The target is the KH-like domain of the GTPase Der from Mesoplasma florum.

Target sequence: KKIKTSVFNEVLNKAQLINPAPNFNGGRLKIYYGAQVEAYLPTFVLFVNNPDYVHFSYKRFLENQIRLQFGFEGVPMSIIFRERK

Starting antibody Fv, numbered sequentially along each chain: VH: QVQLQQSGPRLVRPSQTLSLTCAISGDSVSSDFVDWSWIRQSPSRGLEWLGRTLYHIGWSNKYAVSVESRITVNPDTSRNQFTLQLNSVTPEDTALYYCARSDLPKPGVYSFDYWGQGTLVTVSS VL: QSALTQPASVSGSPGQSITISCTGTSSDDDDWDALHWYQQHPDKAPKVLLYEVSFRPSGVSSRFSGSKSGNTASLTISGLQAEDQADYHCQSVDSDFYRVFGGGTKLTVL

Here is the predicted structure of the unmutated complex.
């Protein structure tokens, strides 16, 4: 079942409050919003200021928050970061 | 700039197979997470999404329930195109057929940003 | 698979504002944040007019605005002009990832 975009973004916003993104690669990641896209595995696109600011450990943190909140523990997932202009 | 160019016959007899082709320029049919769809339009039904092919790690297809038993959408990476095959057509399949692109990891998720020119297909004896 | 209902036709005079509704049958079946509007002139393919309820692509006039409430999305056209005469379609994605279009609305500028 598809997670509604508003519900997904509530989780993203809470995750960012718990653990703000670190400065990385010359800037600080800002996540504007995200949505689930259909794929083999649970897959989410996050629209950000600059994908180069995503630290691997922060990506792992986001994955773990999504797993916890939506019951994907033990399930591989994919997060795609795209620049929003 | 992405362009979608459609081709295929405009008249198909009942019980036969409707086949259309959509040639892509400015993008690749195998681009990751890009939804290549067929959509048709008729006065009685409006716009109706029929199905799509999508590449991510491998190819996957999804088809509208109404045509699921009769439809196939196939990518062709060597010619950079994708096709619609709709079997056992009836006059109810008469419609203007479009191919369309949706770049799923782009703002406007599930919106169709590029469309082919349309092919009016008539199903009659 | 869900359904989106639009009025079949709407009309207005130049300079007026009009609103086109897009209503779902169940709030649980559609993702109302992923609702898009298309403008379709005669003999042309649809073109994205608004995406994700209210965002305008580059080149779309600020006369076009969108909103949502409950199971209904609304497209508002202010300062109606002759070139706005077209068909308008809403489109969403349902809980099983099927793409769903509204029946379309023909706008006549009087």
């Amino acid at each position: 079942k598809k997670i509604k975009t508003s519900v997904f973004n509530e989780v993203l916003n809470k995750a960012q409050l718990i653990n703000p993104a670190p400065n990385f690669n010359g800037g600080r990641l800002k996540i504007y919003y995200g949505a689930q896209v259909e794929a083999y595995l649970p897959t989410f696109v996050l629209f950000v200021n600059n994908p180069d600011y995503v630290h691997f450990s922060y990506k792992r943190f986001l994955e773990n928050q999504i797993r916890l909140q939506f019951g994907f523990e033990g399930v591989p997932m994919s997060i795609i970061f795209r620049e929003r202009k | 700039q992405v362009q979608l160019q459609q081709s295929g016959p405009r008249l198909v007899r009942p019980s036969q197979t409707l086949s259309l082709t959509c040639a892509i320029s400015g993008d690749s049919v195998s681009s990751d997470f890009v939804d290549w769809s067929w959509i048709r339009q008729s006065p009685s039904r409006g716009l109706e999404w029929l199905g799509r092919t999508l590449y991510h790690i491998g190819w996957s297809n999804k088809y509208a329930v109404s045509v699921e038993s009769r439809i196939t959408v196939n990518p062709d990476t060597s010619r950079n195109q994708f096709t619609l095959q709709l079997n056992s057509v009836t006059p109810e399949d008469t419609a203007l057929y479009y191919c369309a692109r949706s770049d799923l990891p782009k703002p406007g998720v599930y919106s169709f940003d590029y469309w082919g020119q349309g092919t009016l297909v008539t199903v009659s004896s | 698979q869900s359904a989106l209902t639009q009025p079949a036709s709407v009309s207005g005079s130049p300079g007026q504002s009009i609103t086109i509704s897009c209503t779902g049958t169940s709030s649980d079946d559609d993702d109302w944040d992923a609702l898009h509007w298309y403008q379709q002139h005669p003999d042309k393919a649809p073109k994205v007019l608004l995406y994700e309820v209210s965002f305008r692509p580059s080149g779309v006039s600020s006369r076009f605005s969108g909103s949502k409430s409950g199971n209904t999305a609304s497209l508002t056209i202010s300062g109606l002009q002759a070139e706005d005469q077209a068909d308008y379609h809403c489109q969403s994605v349902d809980s099983d990832f099927y793409r769903v279009f509204g029946g379309g609305t023909k706008l006549t500028v009087l």

All structures and binding outcomes here are computed predictions, not measurements.

## Design 1: light F97K

Following light F97K, the complex is predicted to be far less stable. In the parent sequence, this CDR-L3 phenylalanine rests against target Lys2, Gln36 and Glu38. The variant cannot be placed reliably, but losing the ring and adding positive charge near target Lys2 are plausible causes.

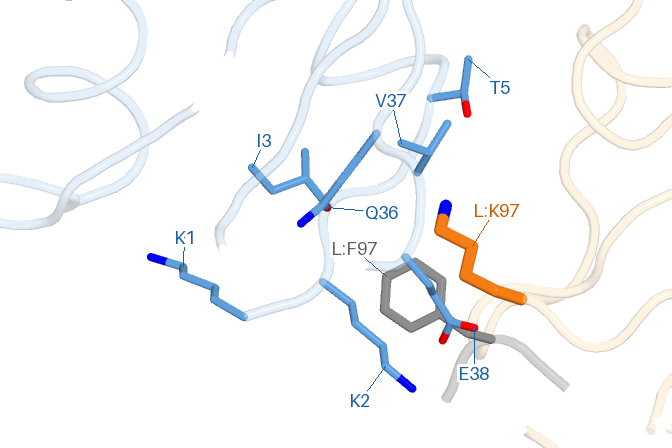
Light F97K near target Lys2, Gln36 and Glu38, with the old side chain gray, the new one orange and target residues blue. Dashes in these pictures mark polar contacts in a single prediction; the text follows the consensus of the predictions, so the two can differ.

## Design 2: heavy K106Y/light F97P

As a result of heavy K106Y/light F97P, predicted affinity decreases sharply, and no dependable binding geometry emerges. Heavy Lys106 only grazes target Phe47, whereas proline removes the light Phe97 ring and may distort its loop. The light change is the likelier cause, though this pair cannot separate them.

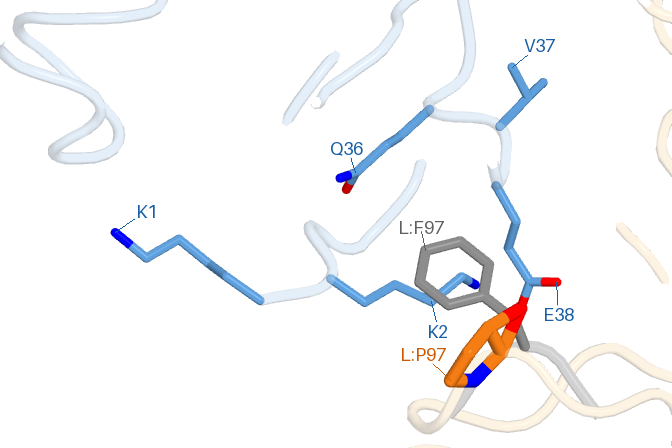
Light F97P near target Lys2, Gln36 and Glu38.

## Design 3: light D94I

The computed verdict on light D94I is reduced binding. Light Asp94 hardly reaches target Lys2, and the variant's placement is uncertain, so contacts explain little. The aspartate may support the shape of CDR-L3 or complement the target's nearby lysines.

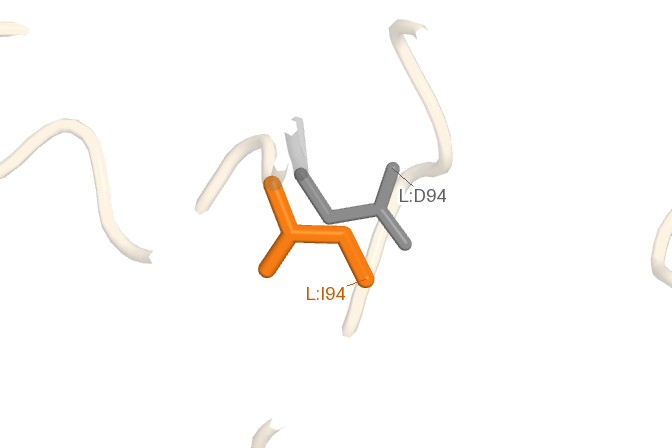
Light D94I, with no target residue close enough to draw.

## Design 4: heavy K106Y

In silico, heavy K106Y alone should not appreciably alter affinity, and the parent sequence stays. The lysine's glancing contact with target Phe47 gives way to a tyrosine with no consistent partner, while Phe47 trades heavy Pro107 for heavy Pro105. This points to light F97P as the liability in design 2.

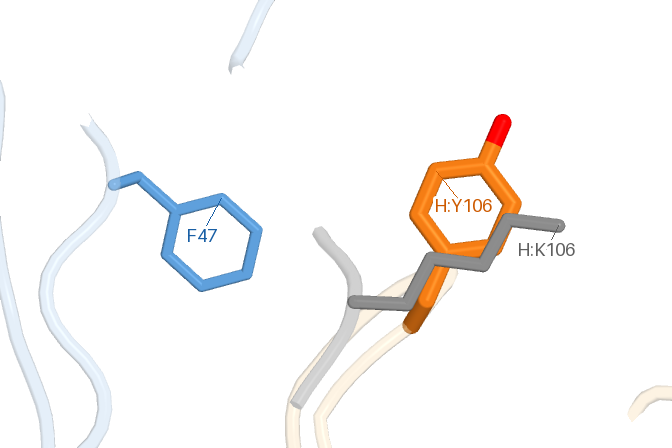
Heavy K106Y near target Phe47.

## Design 5: heavy F33L

For the binder carrying heavy F33L, modelled association is favored over the parent sequence, and the change is carried forward. The CDR-H1 phenylalanine touches target Val37, Ala39, Thr43 and Ile80, of which leucine keeps Thr43 and Ile80.

Heavy Leu54 and His56 now meet target Ala39, and heavy Arg52 hydrogen-bonds to the target Glu38 backbone, although losses include light Arg99's salt bridge to Glu38. The smaller side chain may let CDR-H2 settle closer.

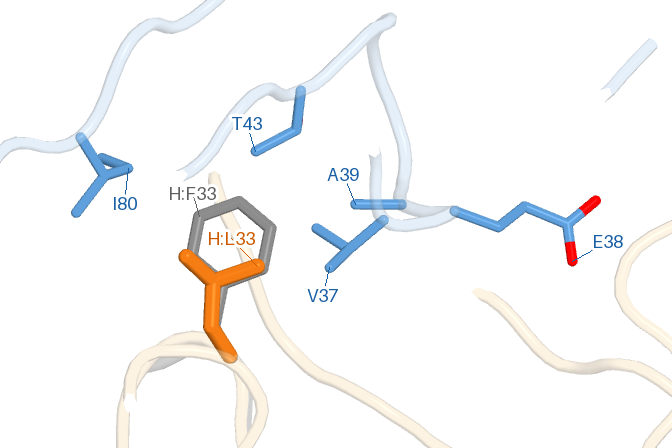
Heavy F33L near target Val37, Ala39, Thr43 and Ile80.

## Design 6: heavy G58W

Following heavy G58W, the modelled complex is less stable. Glycine merely skims target Tyr40, while tryptophan lies against both Tyr40 and Leu41. However, heavy Ile57 loses target Leu41, and light Glu52 stops packing against target Tyr33, suggesting that the bulk displaces existing contacts.

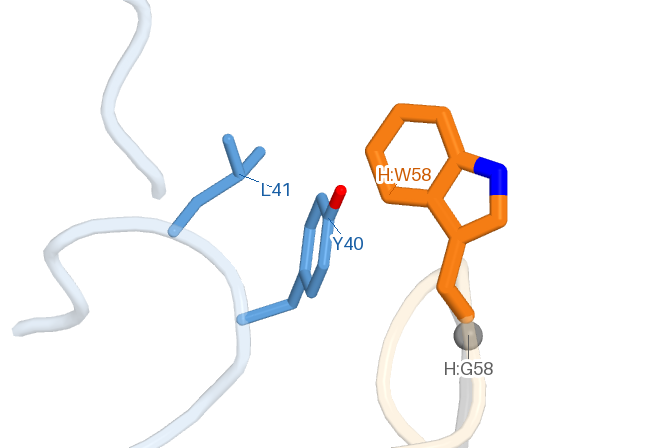
Heavy G58W near target Tyr40 and Leu41.

## Design 7: heavy L104R/light S95K

As a result of heavy L104R/light S95K, predicted affinity decreases. Arginine retains the leucine's contact with target Val37 but brings charge to a nonpolar surface, and heavy Pro105 loses target Val45. Light Lys95 keeps the backbone hydrogen bond with target Lys2 but sits near the like charge of target Lys1. Either change could be responsible.

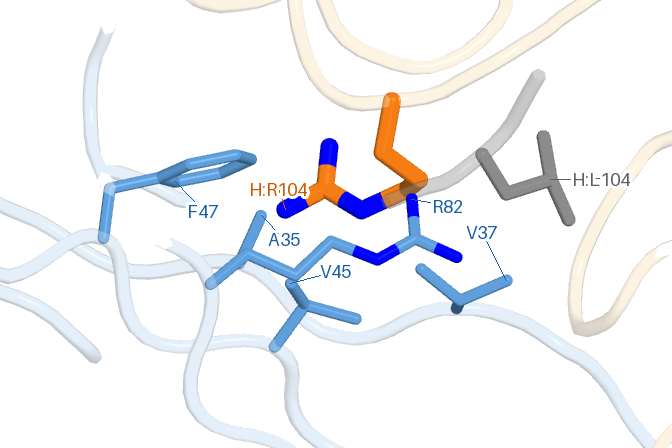
Heavy L104R near target Ala35, Val37, Val45 and Phe47.

## Design 8: light A34Q

The computed verdict on light A34Q is greatly improved binding, and it joins the parent sequence. The CDR-L1 alanine has no lasting target contact, whereas glutamine reaches far enough to hydrogen-bond with target Lys2. That lysine already pairs with light Asp31, so the amide probably fills out a polar pocket around it.

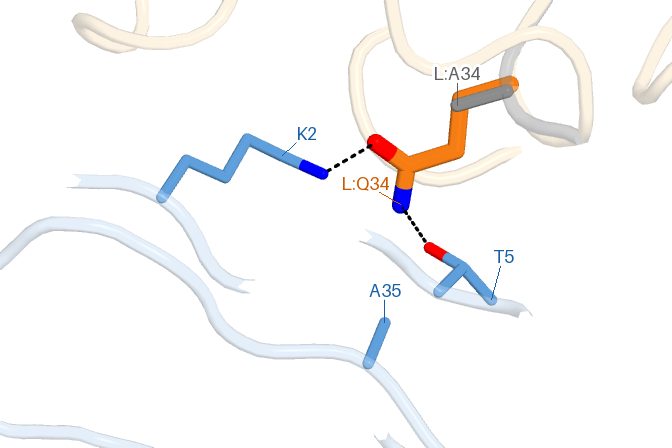
Light A34Q near target Lys2, Thr5 and Ala35.

## Design 9: heavy W59F

In silico, heavy W59F should lower affinity. Tryptophan only brushes target Tyr40, and phenylalanine makes no persistent contact. Heavy Arg52 loses its bond to the target Glu38 backbone and heavy His56 loses target Thr43, so the larger ring may brace CDR-H2.

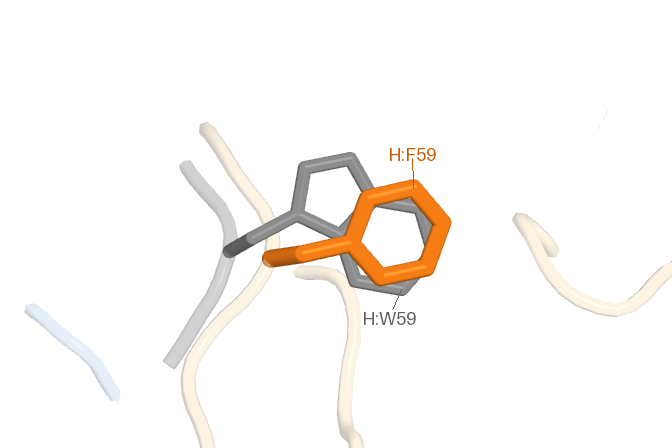
Heavy W59F, with no target residue near enough to show.

## Design 10: heavy H56M

With heavy H56M, predicted association is disfavored relative to the parent sequence. Histidine fits against target Ala39, Thr43 and Ser78 and hydrogen-bonds to Ser78, while methionine keeps only Ala39. Heavy Arg52 again loses its backbone bond. This partly polar patch seems to suit a compact ring that can hydrogen-bond.

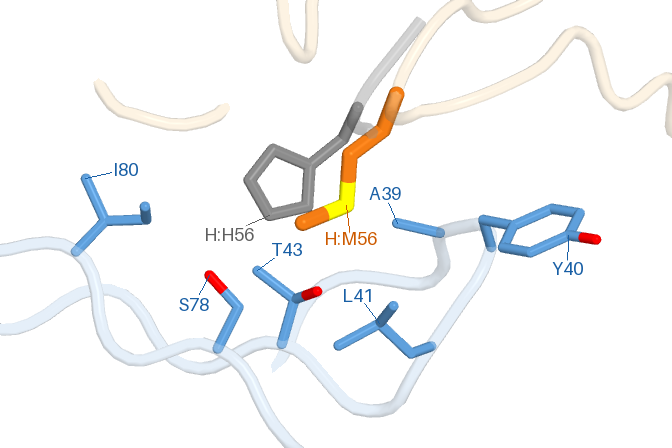
Heavy H56M near target Ala39, Thr43 and Ser78.

## Design 11: heavy P105G/light D30L

Following heavy P105G/light D30L, the complex is predicted to be more stable, and both changes are kept. Glycine gives up the proline's packing against target Val45 and Arg82 but hydrogen-bonds to Arg82 through its backbone. Heavy Asp32 gains a salt bridge to that arginine and heavy His56 reaches target Ile80, though heavy Leu33 loses target Thr43.

Light residue 30 remains at the fringe of target Lys4. The contacts suggest that glycine matters more, but neither change is tested alone.

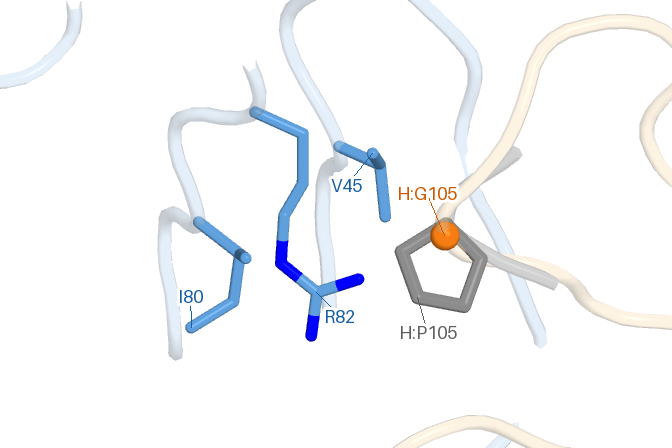
Heavy P105G near target Val45, Ile80 and Arg82.

## Design 12: heavy G105I

As a result of heavy G105I, computed affinity decreases. Isoleucine keeps the backbone bond and restores packing against target Val45 and Arg82. Yet heavy Asp32 loses its salt bridge, heavy His56 leaves target Ile80, and heavy Arg52 loses its backbone bond. Room around target Arg82 appears more valuable than added packing.

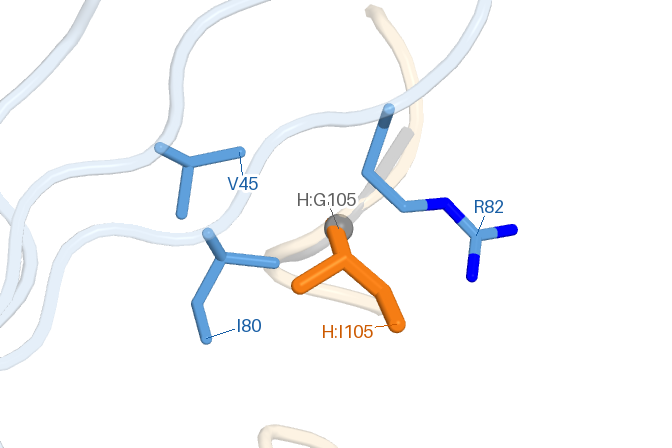
Heavy G105I near target Val45, Ile80 and Arg82.

## Design 13: light F97W

The predicted verdict on light F97W is essentially unchanged binding, so phenylalanine stays. Both rings cover target Lys2, Gln36, Val37 and Glu38. The larger one finds no new partner, and heavy Gly105 loses its bond to target Arg82.

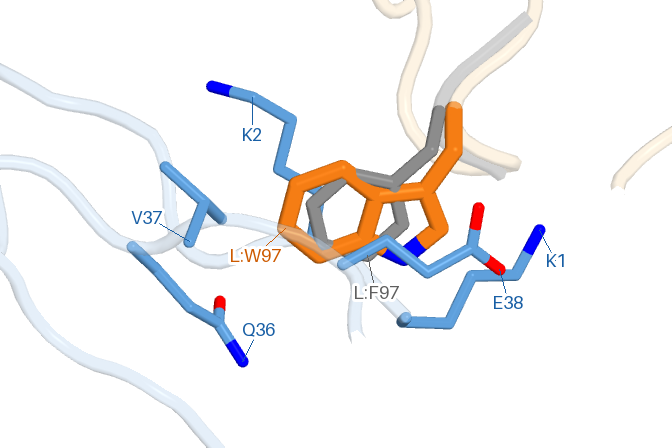
Light F97W near target Lys2, Gln36, Val37 and Glu38.

## Design 14: light F97Y

In silico, light F97Y should leave affinity about the same, and it is not adopted. Tyrosine preserves the ring's contacts and adds a hydrogen bond to target Gln36, perhaps offset by the loss of heavy Arg52's bond to the target Glu38 backbone.

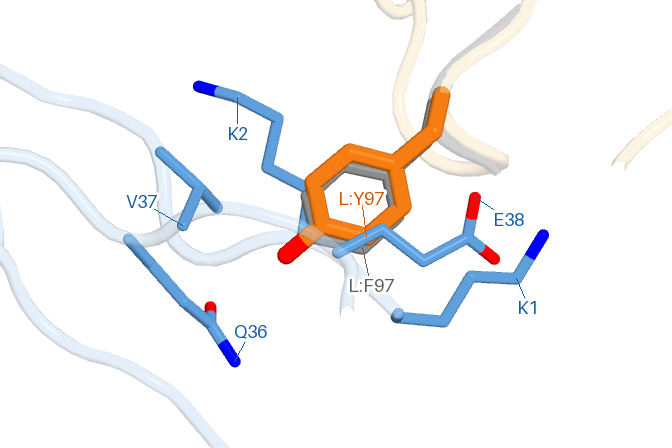
Light F97Y near target Lys2, Gln36, Val37 and Glu38.

## Design 15: heavy L54D/Y110M

For the binder carrying heavy L54D/Y110M, modelled association is disfavored relative to the parent sequence. Aspartate loses the leucine's packing against target Ala39 and puts negative charge near target Glu38. Methionine touches target Lys2, giving up the tyrosine's contact with Val37 and its bond to the Glu38 backbone. Light Gln34 and heavy Gly105 also lose their hydrogen bonds. The effects of the two changes cannot be separated.

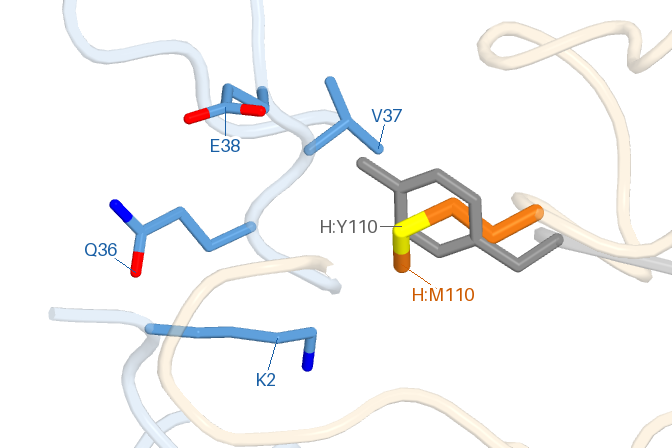
Heavy Y110M near target Lys2, Gln36, Val37 and Glu38.

## What the predictions favor

Design 11 is the best overall. It carries heavy F33L/P105G and light D30L/A34Q, has a confidently modelled interface, and is predicted to bind far better than the start.

Final sequence: VH: QVQLQQSGPRLVRPSQTLSLTCAISGDSVSSDLVDWSWIRQSPSRGLEWLGRTLYHIGWSNKYAVSVESRITVNPDTSRNQFTLQLNSVTPEDTALYYCARSDLGKPGVYSFDYWGQGTLVTVSS VL: QSALTQPASVSGSPGQSITISCTGTSSDDLDWDQLHWYQQHPDKAPKVLLYEVSFRPSGVSSRFSGSKSGNTASLTISGLQAEDQADYHCQSVDSDFYRVFGGGTKLTVL

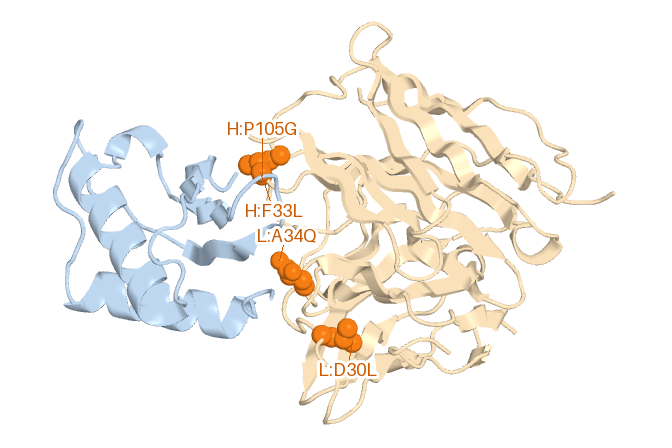
The final complex, with the target pale blue, the binder pale orange and side chains that differ from the start as orange spheres.

Around target Lys1 and Lys2, the predictions favor acidic and polar partners: light Asp96 for Lys1, and light Asp31 and Gln34 for Lys2. Light position 97 calls for an aromatic ring, with phenylalanine, tyrosine and tryptophan about equal. Target Glu38 pairs with heavy Arg52 and Lys62, while target Val37 and Phe47 take nonpolar packing from heavy Leu104, Pro107, Val109 and Tyr110.

Near target Ile80 and Arg82, smaller residues fare better. Leucine at heavy 33 and glycine at heavy 105 appear to leave room for heavy His56 and Asp32 to engage.

The predictions argue against bulk at heavy 58 or 105 and, less certainly, against like charges beside target Lys1 or Glu38. They also favor keeping heavy His56, along with heavy Trp59 and light Asp94, even though those last two scarcely touch the target.